# Mutating a minibinder against RspR

The target is the bacterial HTH-type transcriptional repressor RspR.

Target sequence: MRGSRSTNPGQRRVLSDGIYDQLKAEIITGALKPGHYFSETELARRFHVSRTPIREACALLEREGLLQSLPYKGYLVPPITFEDLQKLYQVQLIVESACAELAARAVDPEHLAMLEQLCQTSYTFEDRKSYFAFIRANFRFHTLIAEATGNDLLLEIVLDVENKLQRFFYQTIGLGAYGPLLVEEHTAIVHALREGDPHRARRAMERHIQNTKERTSKLFLK

Starting binder sequence: MRILIIPSDAEEMDDEAKDVLFFIANYLADGLRMRGYEVKKRPDKDENGRLIYILEVREKESR

Every structure and every effect on binding described here is a computational prediction, not a measurement.

## 1. Y27→R

Problem: How does the starting binder, the first reference, respond to Y27→R?

Solution: The mutation is predicted to destabilize the complex. Tyrosine lies against target K24, A25, I28 and F132 and hydrogen-bonds to Q166, whereas the arginine design cannot be placed reliably. A flexible, charged side chain probably suits this largely nonpolar site poorly.

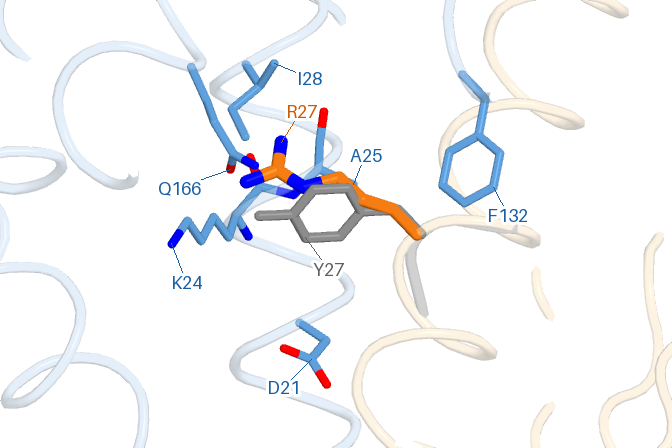
Y27→R near target K24, I28, F132 and Q166, overlaid on the reference pose, with the old side chain gray, the new orange and target residues blue. Each close-up shows one of several predicted models, with close polar atoms joined by dashes; the text goes by what most predictions agree on, which may be fewer bonds.

## 2. I3→V

Problem: What does I3→V do in the binder's first strand?

Solution: It is predicted to be neutral, so the reference stays. Isoleucine touches target M1 while the shorter valine makes no lasting contact, suggesting that this interaction contributes little.

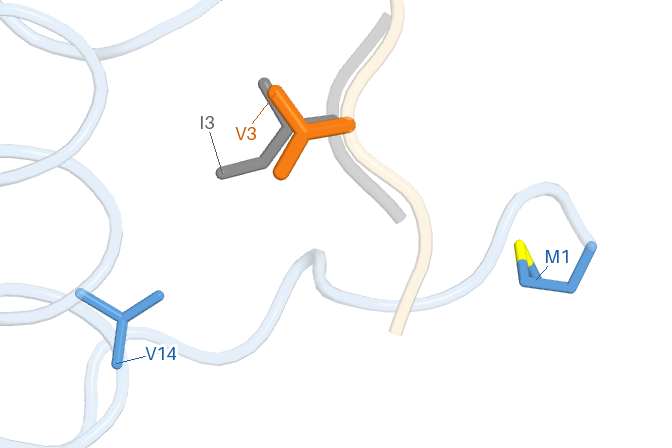
I3→V near target M1 and V14.

## 3. F23→L

Problem: What follows from F23→L in the binder's helix?

Solution: A predicted loss. Phenylalanine nestles among target T29, Y131, F132, I135 and Y170; with leucine, no dependable binding arrangement emerges. Hydrophobicity alone seems insufficient in a pocket that may need a broad, flat ring.

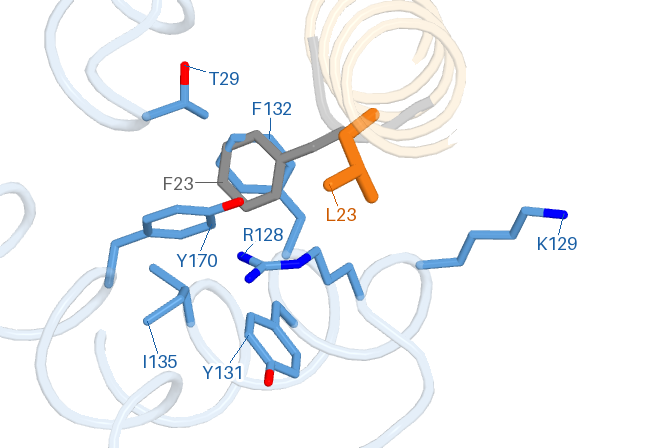
F23→L among target T29, Y131, F132, I135 and Y170.

## 4. R35→M

Problem: How does the helix mutation R35→M fare?

Solution: It is predicted to be deleterious. Arginine rests against target D17 and forms a salt bridge with D21. The methionine design's placement is uncertain, plausibly because an uncharged side chain cannot pair with this acidic patch.

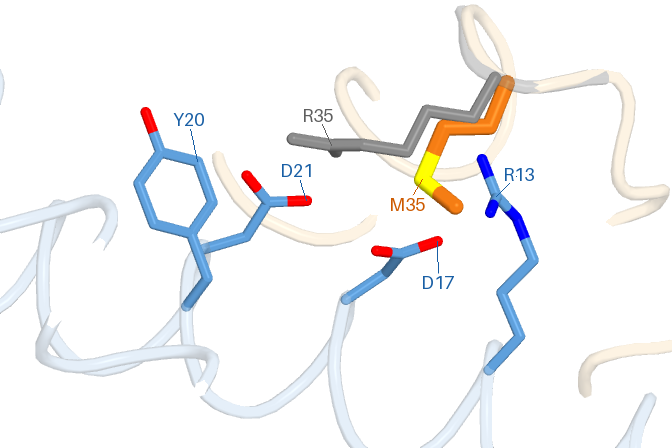
R35→M overlaid on the reference pose, near target D17, Y20 and D21.

## 5. D19→Y and L28→K

Problem: What happens when the helix carries both D19→Y and L28→K?

Solution: The pair is predicted to destabilize the complex. In the reference, binder D19 meets target R128, and binder L28 meets target G18 and D21. The new design has no trustworthy pose. Removing an acid beside arginine or crowding in a long lysine could each be responsible.

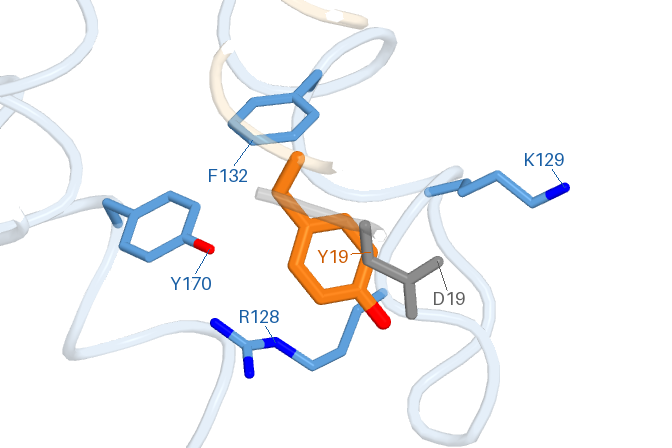
D19→Y near target R128, K129 and F132.

## 6. I24→R and L28→Y

Problem: What is the effect of I24→R with L28→Y, a helical turn apart?

Solution: The result is a predicted loss. Binder I24 normally covers target A25 and E26, while binder L28 faces target G18 and D21. Both replacements are larger and may crowd the target's helix, but the modelled complex is too uncertain to show this.

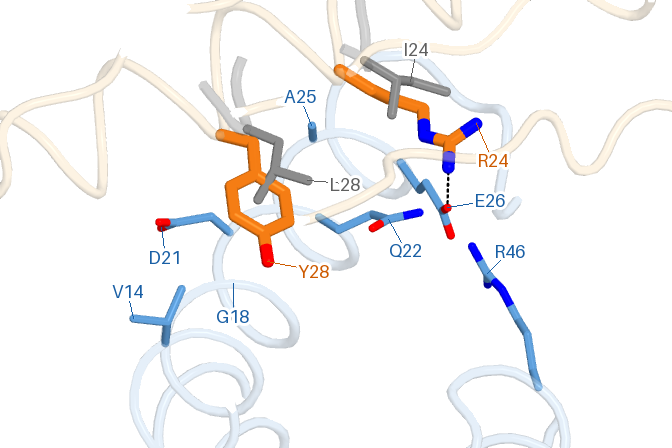
I24→R and L28→Y near target G18, D21, A25 and E26.

## 7. L28→T

Problem: How does L28→T alone compare with the reference?

Solution: It brings a large predicted gain, and this design becomes the reference. Threonine keeps the contacts with target G18 and D21 and adds Q22. Elsewhere, binder I5 reaches target Q22, and binder L32 gains a contact with target G18 and a backbone hydrogen bond to D21. A smaller, polar side chain probably lets the helices settle closer together.

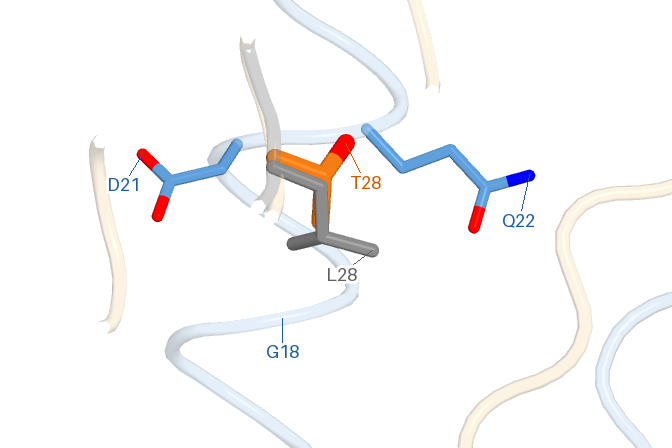
L28→T against target G18, D21 and Q22.

## 8. F22→L and N26→D

Problem: What do the helix mutations F22→L and N26→D do to the new reference?

Solution: Together they are predicted to be neutral, and neither is kept. Binder position 22 still touches target K129, and position 26 still touches target F132. Leucine stays nonpolar and aspartate matches asparagine's size, which may explain the tolerance.

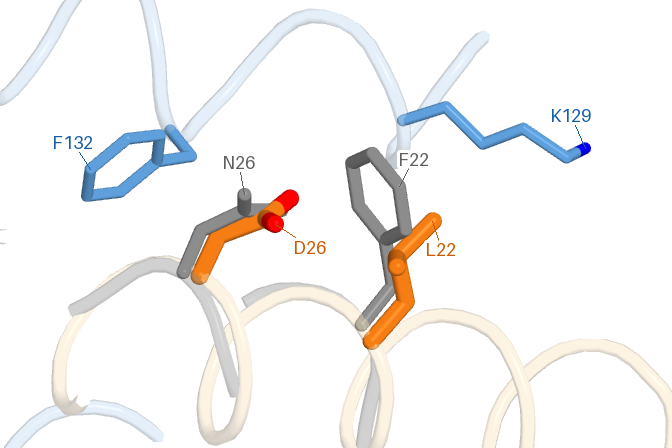
F22→L and N26→D beside target K129 and F132.

## 9. Y27→F

Problem: What comes of Y27→F, which removes a hydroxyl group?

Solution: Predicted binding is essentially unchanged, and the reference keeps tyrosine. Phenylalanine retains the packing with target K24, A25, I28 and F132 but lacks the hydrogen bond to Q166. The ring therefore appears to matter more than the hydroxyl.

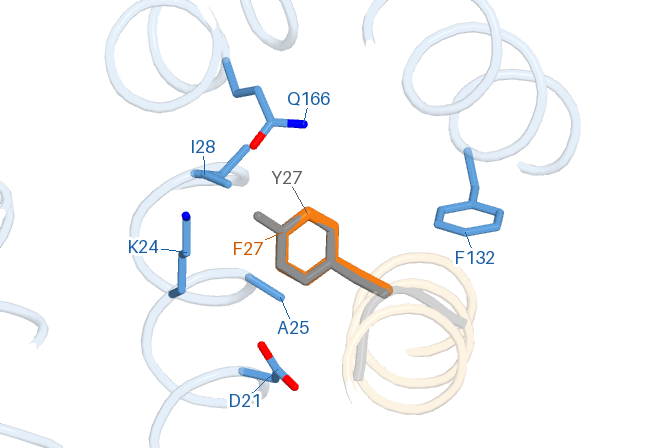
Y27→F among target K24, A25, I28, F132 and Q166.

## 10. S8→A and T28→I

Problem: How does the loop mutation S8→A combine with T28→I?

Solution: The design is predicted to be strongly deleterious. Binder position 8 only grazes the target before and after. Isoleucine keeps target D21 and Q22 but loses G18, and the contacts that binder I5 and L32 gained in design 7 disappear. Renewed bulk at position 28 is the likelier cause, though it is not isolated here.

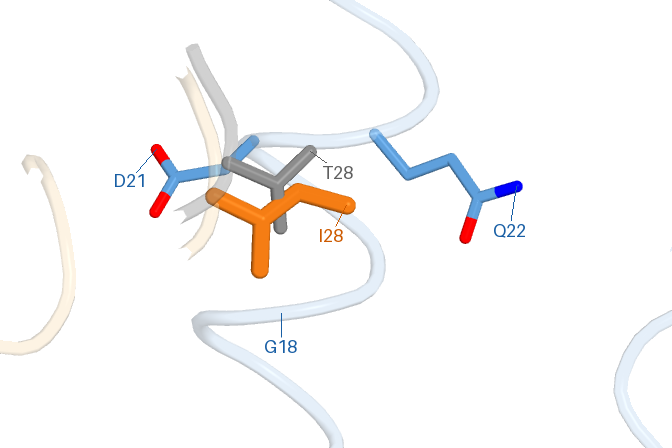
T28→I near target G18, D21 and Q22.

## 11. I24→E and L32→K

Problem: What happens when I24→E and L32→K add charges to the helix?

Solution: They are predicted to destabilize the complex greatly. In the reference, binder I24 contacts target A25 and E26, and binder L32 contacts target D17, G18 and D21. No reliable pose remains after the mutations. Glutamate may repel target E26, and lysine may pack less well than leucine.

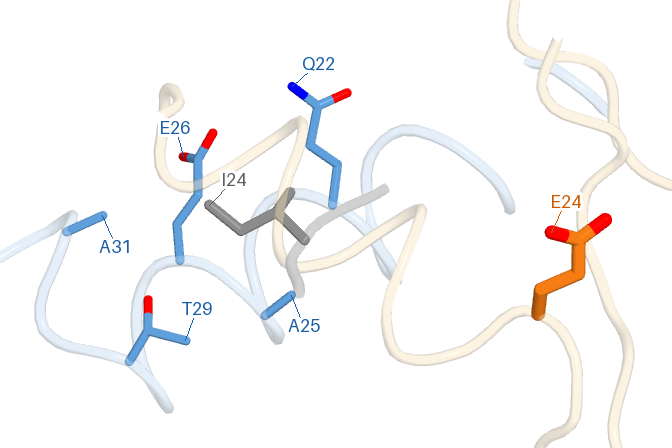
I24→E overlaid on the reference pose, near target A25, E26 and T29.

## 12. V20→Y and L32→Y

Problem: How does the helix respond to V20→Y and L32→Y?

Solution: With a large predicted loss. Binder Y20 keeps valine's contact with target T29 and adds A31. Binder Y32 hydrogen-bonds to the backbone of target V14 and G18, giving up leucine's contacts with D17 and D21. Binder Y37 also loses target D17, and binder V57 loses target V14. The rings seem to make their new contacts at the expense of the surrounding fit.

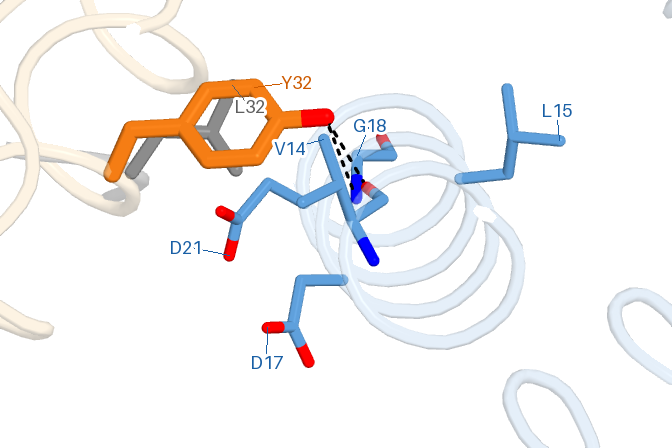
L32→Y near target V14, D17, G18 and D21.

## 13. M1→Y and N26→W

Problem: What results from M1→Y at the binder's N-terminus plus N26→W in its helix?

Solution: The pair is predicted to be highly deleterious. Tyrosine keeps target Q11 and V14 but loses L15. Tryptophan extends from target F132 to A133 and R136. Meanwhile, binder F23 loses target Y131 and I135, and binder E16 loses its salt bridge to target R128. Tryptophan may lever F23 partly out of its pocket, although either mutation could contribute.

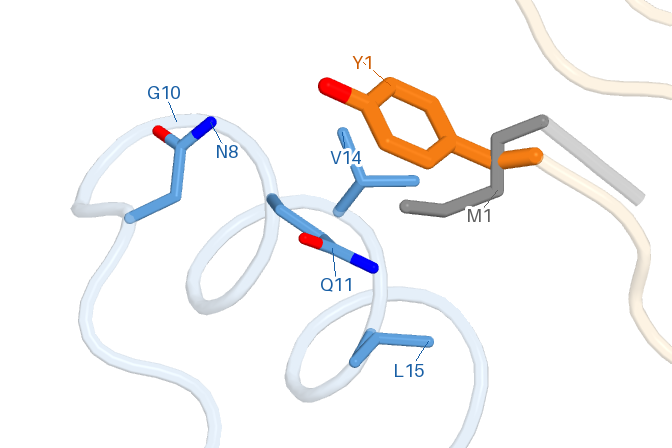
M1→Y near target Q11, V14 and L15.

## 14. D19→L

Problem: What does D19→L do early in the helix?

Solution: It gives a predicted loss. Leucine still touches target R128 and adds K129, but binder M1, E16 and D30 lose packing with target Q11, R128 and R136, respectively. An acid probably complements this basic patch better, which is also consistent with design 5.

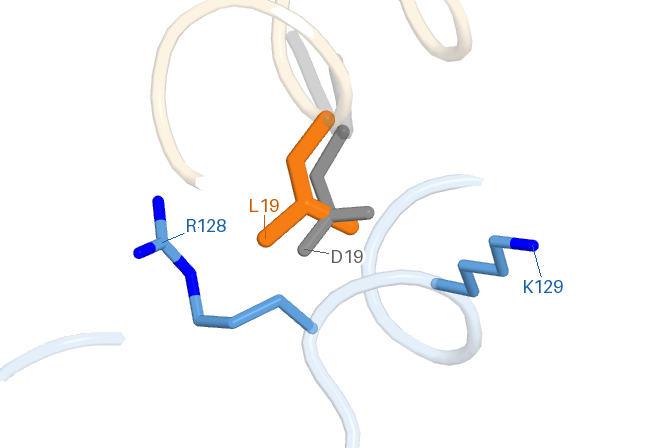
D19→L beside target R128 and K129.

## 15. N26→Y and Y27→N

Problem: What if two helix neighbors trade side chains through N26→Y and Y27→N?

Solution: The swap is predicted to destabilize the complex severely. Both original residues lean on target F132, with binder Y27 also reaching target K24, A25, I28 and Q166. The swapped design finds no convincing placement. A ring at position 26 apparently cannot stand in for one at 27, and may itself interfere.

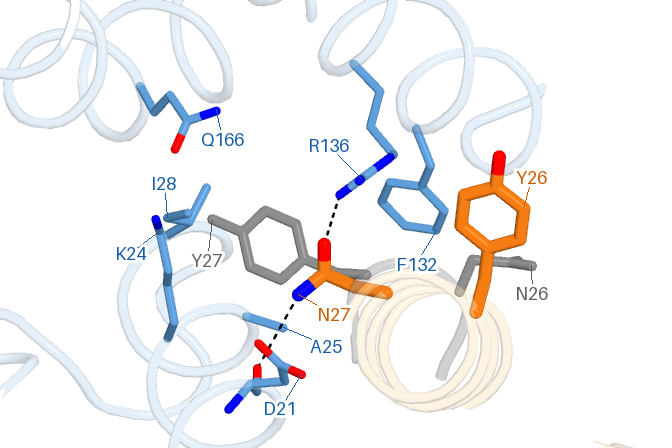
N26→Y and Y27→N near target K24, I28, F132 and R136.

## 16. P7→E and D9→L

Problem: How do P7→E and D9→L fare in the loop after the first strand?

Solution: They are predicted to be beneficial, and both enter the reference. Neither original residue holds a steady contact. Glutamate only brushes target Q22, but leucine settles against target E26, A31, L32 and R46. Binder I6 gains target Q22, and binder R2 takes over target V14 and L15 from binder M1. Leucine's added packing is a plausible explanation, but neither mutation is tested alone.

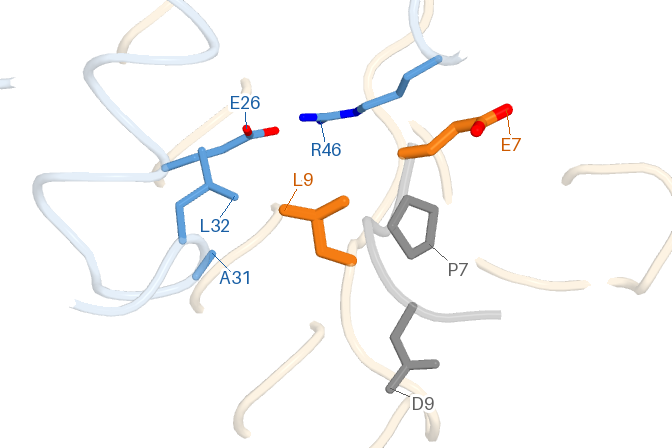
P7→E and D9→L with target E26, A31, L32 and R46.

## What RspR wants from a binder

Design 16 is the best overall, carrying P7→E, D9→L and L28→T for a large predicted gain over the start.

Final binder sequence: MRILIIESLAEEMDDEAKDVLFFIANYTADGLRMRGYEVKKRPDKDENGRLIYILEVREKESR

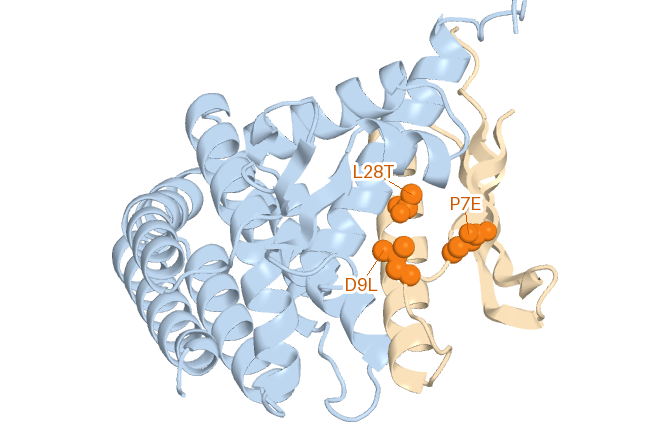
The final complex, with the target pale blue, the binder pale orange and side chains that differ from the start as orange spheres.

The predictions favor a binder helix anchored by aromatic rings at positions 23 and 27, both against target F132. Position 27 accepts tyrosine or phenylalanine. Complementary charges flank this core, with binder D19 near target R128 and binder R35 near target D17 and D21. Binder D30 also pairs with target R136, though it is never varied.

At binder position 28, small, polar threonine is favored over leucine. Paired mutations suggest, less firmly, keeping aliphatic residues at 20, 24 and 32 and a compact one at 26, and placing leucine at 9 alongside glutamate at 7.

The predictions disfavor removing either anchoring ring or the charges at binder positions 19 and 35. They also go against designs that put charge at 24 and 32, or add bulk at 26, 28 or 32, even when the larger side chain makes new contacts of its own.